Mutating a minibinder against signal peptidase I

The target is bacterial signal peptidase I: MSRRPSIRLIGSRLRRLQARKTIGAAVIGLTLIGFAGTVKPRPWLVWNASASAPVGLYGLGFAAPARGDLVLVRPPESLAELAAERGYLPRNVPLVKRLAALPGDEVCTFNDAVIIDGQIVARRLAKDTRGRPLPRWNGCRTLADNEIFLLGSDDIRSFDSRYFGPVPRANVIGRLVPLWTE

The starting minibinder: DEAEEVEKLIQDILDKMAKEGGVLRPLKKKDDDDDDDDEDGVKVYQFISKEAAKIALKELKEILEYISKKPSVKSSKSDIKLLEDLLEEMD

A model of the two together, with the target as the first chain:
């Protein structure tokens, strides 16, 4: 006669399948609750595959970001237009950058170097890979209360404040909180 | 390897939450060009409510704690604590 799997046999596979069933139940439960609770604007999830941060899943935190934190940011419109025009960055999608300097900090350039607190933190190219001039700013400035300085990665081609200077603090959407990273 | 499987699992969960559950809303680009750079860079989602986010992040925390016990996963207990802090900020 046909054999039915015992409850024990099904249970012995439980550990491997438990994550899948838990995930399925969570999705179903979230669907029902989300339907009932749609009343106001909400926190965000961000999947990062860019070079600015470890690949993975992040949430947004509401605490003010500190120096060194990852932030989700909207680029200023003029820089977003240039980046999209040249294919550097996606259009209309917020970016992941690291907060390298805060209001009151001094940022300087000397030749191709970007200097914060007397240390070289980034370097710049004069032209992109197609020979087009990259934006360039020169000198020293102390960041105003509404300004921050963003760096994406160590890659000299990372399109960030090394090329376009300080960014309005208001362009920061929030601090990234790692939930799972590689 | 295991990290790649975890990436796929997490992205599958996000897709289900956005498409089947209706609890996440992807932030679409204005141009809506699917072959754009954002497929390889950054994908941004917003929960439809604070209540949905609180419950979803709680369940996601449990899944991430289970996953974080695997040798190839870099997620740490400090990362889970940051998620707990985020949940408290929403209260």
């Amino acid at each position: 006669m046909s054999r039915r799997p015992s409850i024990r046999l099904i249970g012995s596979r439980l550990r491997r399948l438990q994550a899948r069933k838990t995930i399925g139940a969570a999705v179903i439960g979230l669907t029902l609750i989300g339907f009932a609770g749609t009343v106001k604007p909400r926190p965000w999830l961000v999947w990062n595959a860019s070079a600015s941060a470890p690949v993975g899943l992040y949430g947004l935190g509401f605490a003010a970001p500190a120096r060194g934190d990852l932030v989700l940011v909207r680029p200023p419109e003029s820089l977003a237009e240039l980046a999209a025009e040249r294919g550097y960055l996606p259009r209309n999608v917020p970016l992941v950058k690291r907060l390298a300097a805060l209001p009151g900090d001094e940022v300087c350039t000397f030749n191709d170097a970007v200097i914060i607190d007397g240390q070289i933190v980034a370097r710049r190219l004069a032209k992109d890979t197609r020979g087009r001039p990259l934006p360039r700013w020169n000198g020293c400035r102390t960041l105003a209360d509404n300004e921050i300085f963003l760096l994406g990665s160590d890659d000299i081609r990372s399109f960030d404040s090394r090329y376009f200077g300080p960014v309005p603090r208001a362009n920061v959407i929030g601090r990234l909180v790692p939930l799972w990273t590689e | 390897d295991e990290a790649e499987e975890v990436e796929k699992l997490i992205q599958d969960i996000l897709d289900k939450m956005a498409k089947e559950g209706g609890v996440l809303r992807p932030l679409k680009k204005k141009d809506d060009d699917d072959d754009d750079d954002d497929e390889d860079g950054v994908k941004v989602y917003q929960f439809i409510s604070k209540e949905a986010a609180k419950i979803a992040l709680k369940e996601l925390k449990e899944i991430l704690e289970y996953i974080s016990k695997k040798p190839s996963v870099k997620s740490s207990k400090s990362d889970i604590k940051l998620l707990e802090d985020l949940l408290e900020e929403m209260d």

All structures and binding changes here are a computer model's predictions, not measurements.

1. Q: What does M17I/D79M do to the starting binder, our first incumbent (the best design so far)? A: Predicted affinity falls. Helix 1 trades methionine for a branched side chain and helix 3 loses a negative charge. Neither design has a reliable pose, so contacts cannot explain the drop.

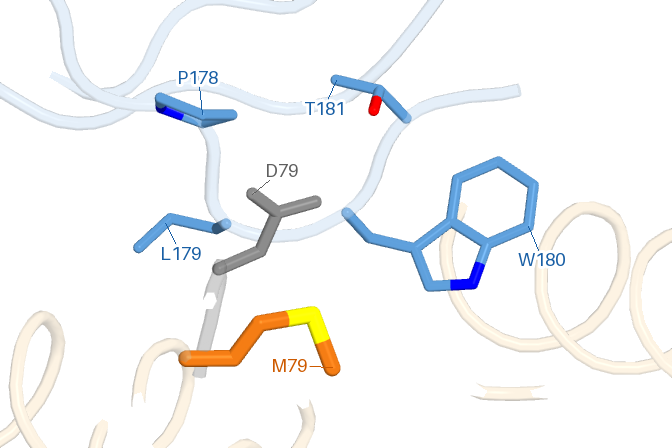
D79M with target P178, L179, W180 and T181, showing the old side chain in gray, the new in orange and target residues in blue. Each close-up shows one of several predicted models, with close polar atoms joined by dashes; some don't hold up in repeat predictions, and the text doesn't count them.

2. Q: How does I63Y, in helix 2, compare? A: It is expected to hurt. Tyrosine is bulkier and more polar than isoleucine, but with the binder's placement uncertain, the cause is unknown.

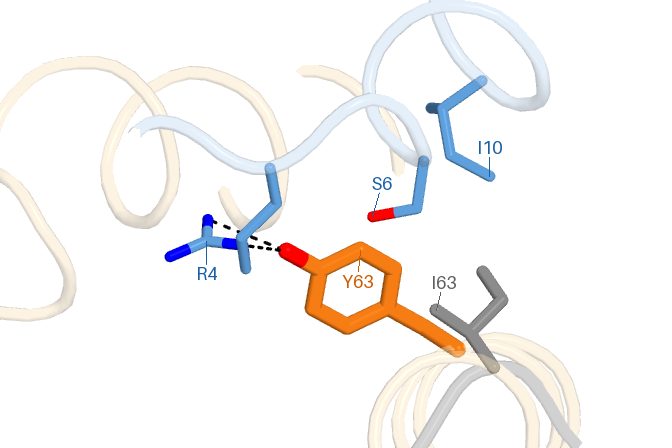
I63Y with target R4, S6 and I10, the old binder overlaid on the new pose.

3. Q: What follows from Y45M/F47W? A: Predicted affinity drops. Strand 1 loses an aromatic ring and the following loop gets a larger one, with no dependable pose to interpret.

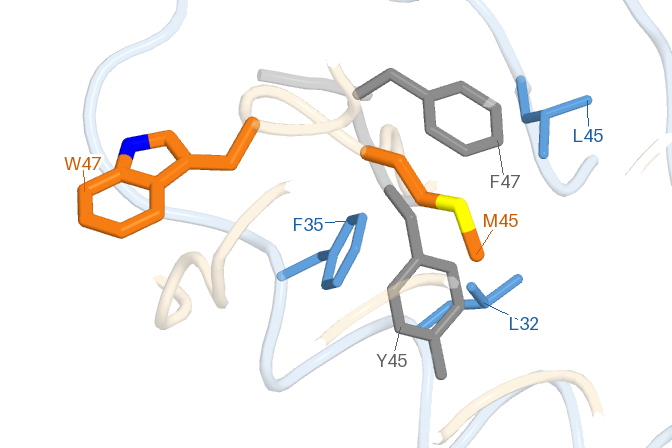
Y45M/F47W with target L32, F35 and L45, the old binder overlaid.

4. Q: And L24A/E59K? A: The pair is expected to hurt. It trims a hydrophobic loop residue and reverses a charge in helix 2, and the binder's position stays unresolved.

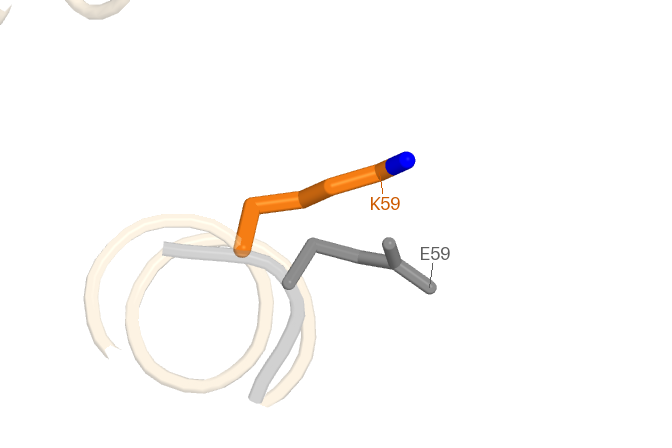
E59K, with the old binder overlaid and no target residue close enough to draw.

5. Q: What happens with K50Q/I55W, both in helix 2? A: Predicted affinity stays about level. Removing a charge and adding a large ring yields no trustworthy pose.

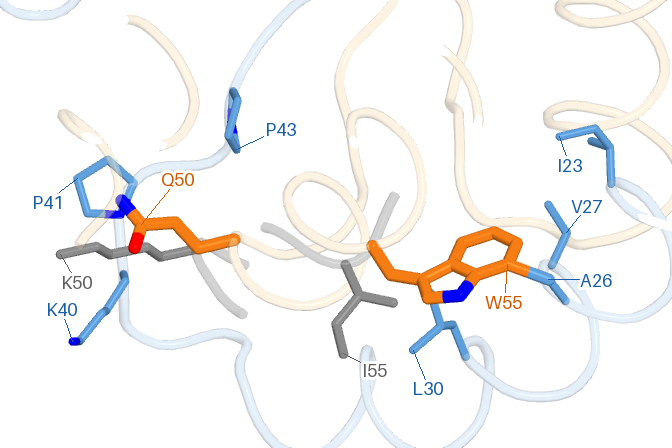
K50Q/I55W with target residues including I23, L30, K40 and P43.

6. Q: How does L9K/L57A fare? A: It is expected to make little difference. Helices 1 and 2 each give up a leucine, but without a settled interface this says little about either position.

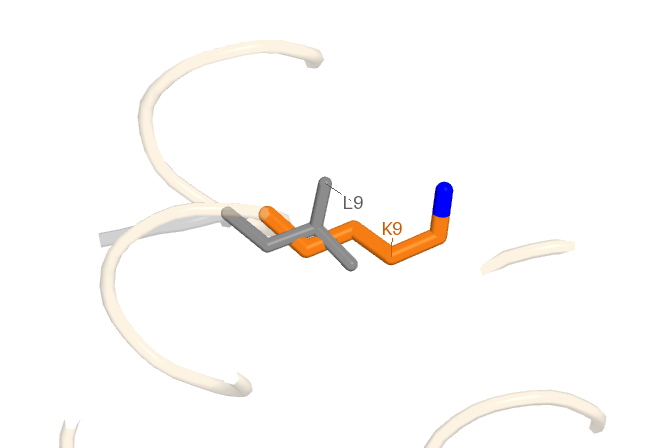
L9K, with the old binder overlaid and no target residue in range.

7. Q: What does S76L do in helix 3? A: Predicted affinity falls. A small polar residue becomes hydrophobic, with no credible contacts to show why that matters. The starting design remains the incumbent.

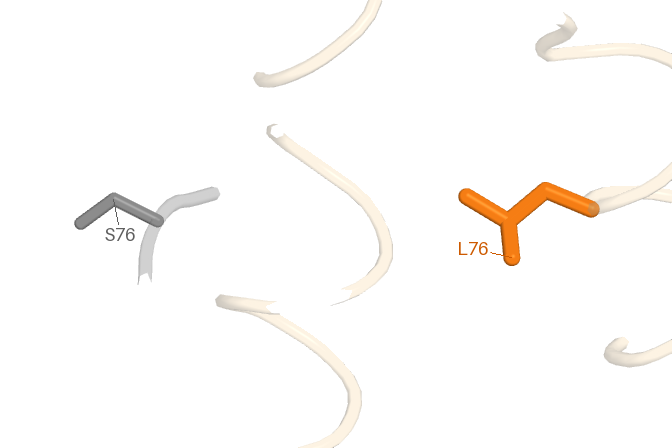
S76L, with the old binder overlaid and no target residue nearby.

8. Q: What about L82R, also in helix 3? A: It is expected to help, and the mutant becomes the incumbent. A well-defined pose now appears, with R82 lying against target V177 and P178 and hydrogen-bonding to the P178 backbone. Arginine's long stem can pack while its tip donates hydrogen bonds, which leucine's side chain cannot. That combination may anchor the helix.

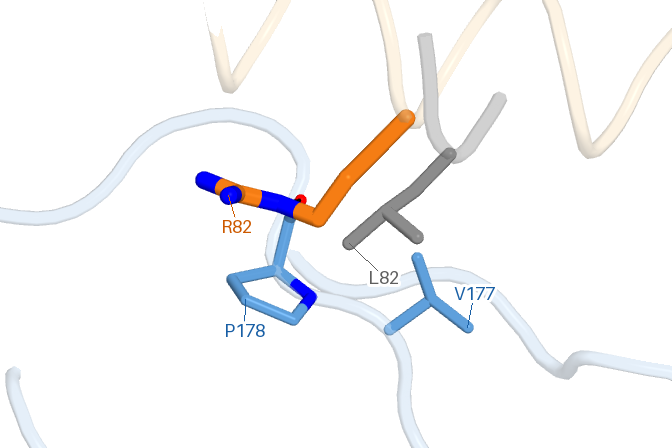
L82R with target V177 and P178.

9. Q: What comes of adding P26Y/L86Y? A: Predicted affinity rises sharply, and both mutations are kept. In helix 3, L86 touched only target F62, whereas Y86 spreads across G59, L60, F62 and L179 and hydrogen-bonds to the L60 backbone. A ring with a hydroxyl seems well suited to this mix of hydrophobic surface and accessible backbone. Loop residue 26, previously without a steady partner, meets target N92. The pose also shifts, and binder Y45 gains a backbone hydrogen bond with target W44, so neither mutation can take sole credit.

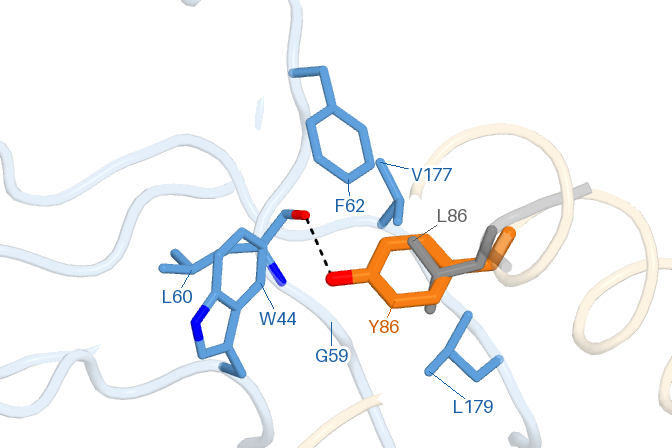
L86Y with target G59, L60, F62 and L179 among the residues drawn, the old binder overlaid.

10. Q: What is the effect of E39D/L83A? A: The pair is expected to hurt badly. Loop residue E39 formed a salt bridge with target K97, hydrogen-bonded to the backbones of Y88 and F159, and packed against F159. The shorter aspartate keeps none of this reliably. In helix 3, A83 only grazes target L179, where leucine packed. Binder R82 also loses a hydrogen bond to target T181. Lost reach at either site could explain the fall.

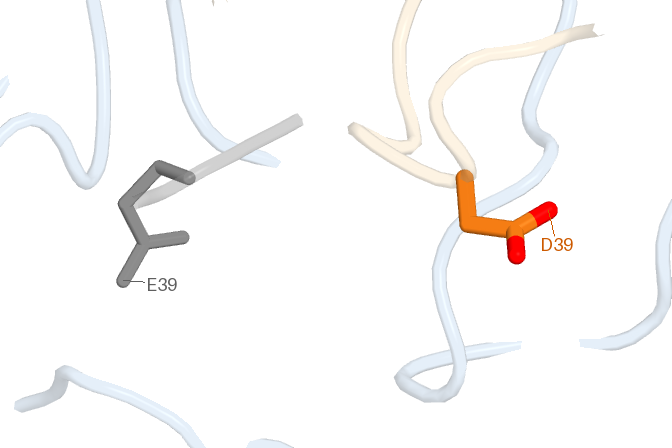
E39D, with the old binder overlaid and no target residue close enough to show.

11. Q: Where does G21L/Y45F lead? A: Predicted affinity falls. G21 in helix 1 brushed target A25, A26 and G29, while leucine has no steady contact. In strand 1, F45 keeps the tyrosine's backbone bonds to target W44 and L45 and its packing on L45. The cost may lie in replacing tiny, flexible glycine or in removing the hydroxyl, and this mutant cannot separate them.

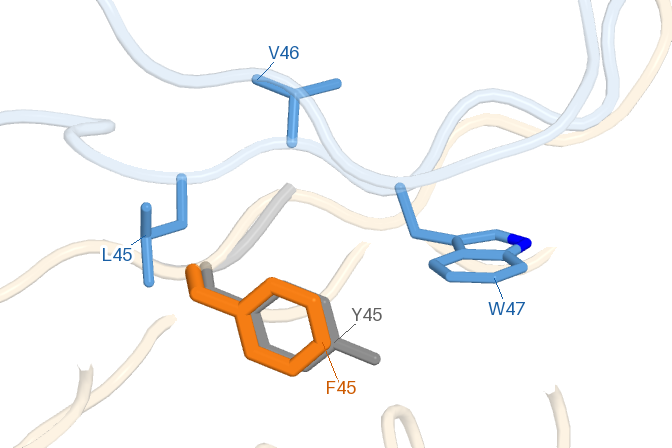
Y45F with target L45, V46 and W47.

12. Q: How does L14Q/E89R perform? A: Predicted affinity falls steeply. L14 in helix 1 lightly touched target L45 and L57, and glutamine rests on W47 instead. Position 89 in helix 3 stays on target F62 despite its reversed charge. The pose moves, and binder E7 and Q11 lose target W47. A polar residue at 14 may unsettle this hydrophobic face, though the charge change could also contribute.

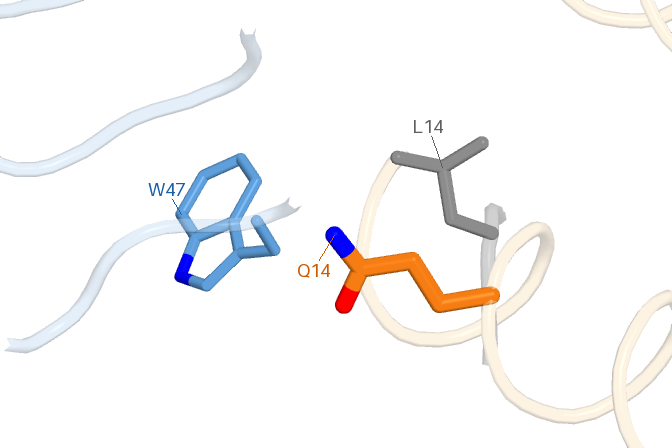
L14Q with target W47, the old binder overlaid.

13. Q: What does G41L/A53Q change? A: It is expected to help, and this mutant takes over as incumbent. Just before strand 1, G41 had a backbone hydrogen bond with target A49, and L41 bonds to both A49 and S50. These are main-chain contacts, so leucine may act by shaping the loop. In helix 2, A53 packed on target W44, whereas the longer Q53 packs on P43 and L45 and hydrogen-bonds to the W44 backbone. As the pose adjusts, binder Y45 gives up its bond to W44 and binder E7 gains contact with target W180. The gain belongs to the pair.

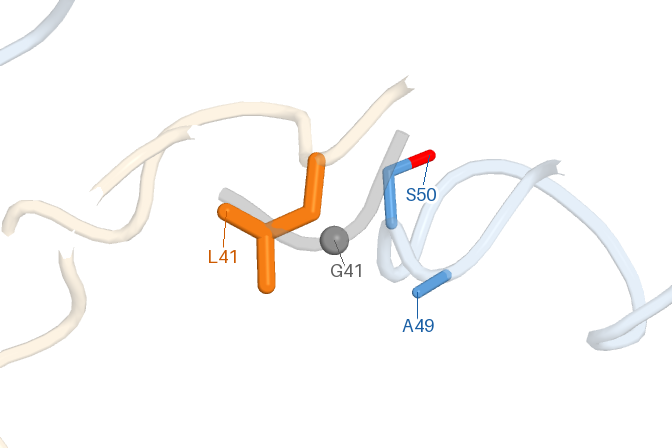
G41L with target A49 and S50.

14. Q: What results from E7N/M90L? A: Predicted affinity is essentially unchanged, so the incumbent stays. In helix 1, the shorter N7 retains target W47 but loses W180, which binder I80 picks up in a shifted pose. At the end of helix 3, leucine packs on target F62 as methionine did. Either both swaps are tolerated or their effects cancel.

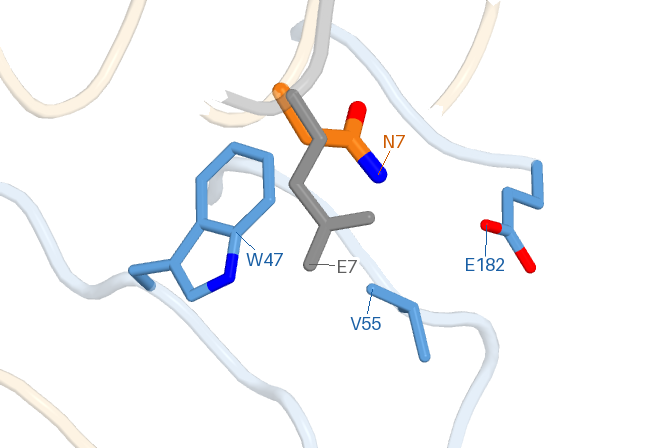
E7N with target W47, V55 and E182, the old binder overlaid.

15. Q: What about Q11R/E39P? A: The mutant is expected to hurt. Position 11 in helix 1 packs on target W47 as either residue. In the incumbent's current pose E39 no longer has a steady target contact, and proline has none either. Binder R82 loses its hydrogen bond to target T181, but the local contacts offer no clear cause.

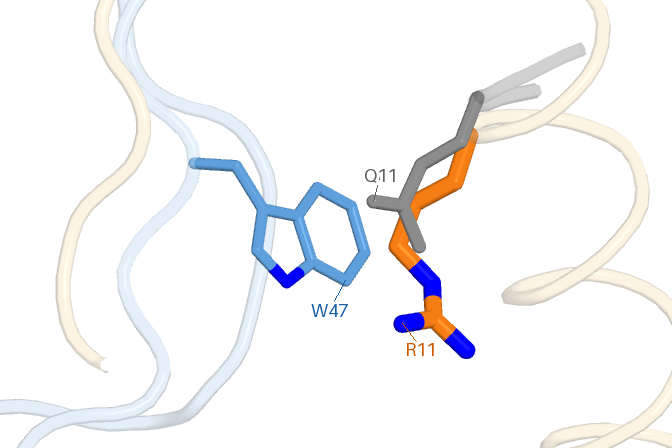
Q11R with target W47, the old binder overlaid.

16. Q: How does I10T/E39P turn out? A: Predicted affinity declines. Threonine in helix 1 still touches target W47 and W180, though it offers their rings less hydrophobic surface than isoleucine. P39 again has no stable partner, while binder L14 loses target L57 and binder K28 loses target L89. Both E39P mutants fare worse, so proline may constrain the loop unfavorably, but it is never tested alone.

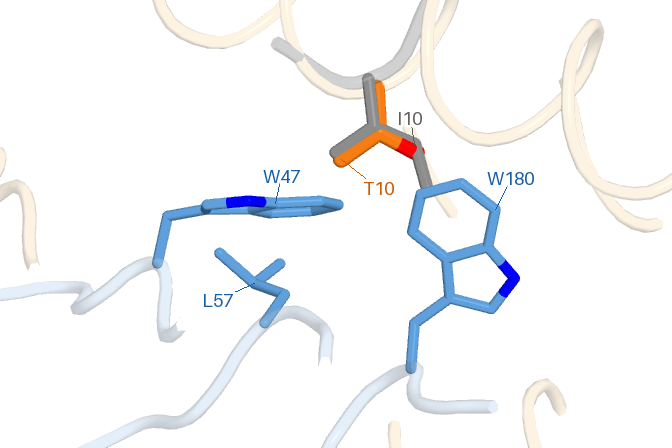
I10T with target W47, L57 and W180.

The best design overall is mutant 13, carrying P26Y/G41L/A53Q/L82R/L86Y, with a well-defined modelled interface and far higher predicted affinity than the start: DEAEEVEKLIQDILDKMAKEGGVLRYLKKKDDDDDDDDEDLVKVYQFISKEAQKIALKELKEILEYISKKPSVKSSKSDIKRLEDYLEEMD

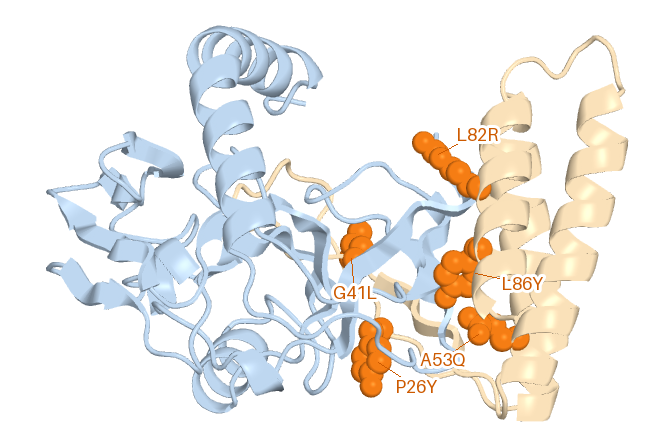
The final complex, with the target pale blue, the binder pale orange and side chains that differ from the start as orange spheres.

What does this target want? The predictions favor a binder that pairs with its backbone and covers the neighboring hydrophobic surfaces. Binder L41, K43, Y45 and F47 make main-chain hydrogen bonds along target P43 to S50, supported by a long polar side chain at 53. Helix 1 covers target W47, L57 and W180, with hydrophobic residues apparently preferred at binder 10 and 14.

In helix 3, the predictions favor side chains that both pack and hydrogen-bond: D79 at target W180, R82 at P178, L179 and T181, and Y86 at L60 and F62. Leucine at binder 83 covers target L179, and methionine or leucine at 90 covers F62.

They argue against shortening binder 39 or 83, placing proline at 39, or making 10 or 14 polar, although each of these warnings comes from paired mutations.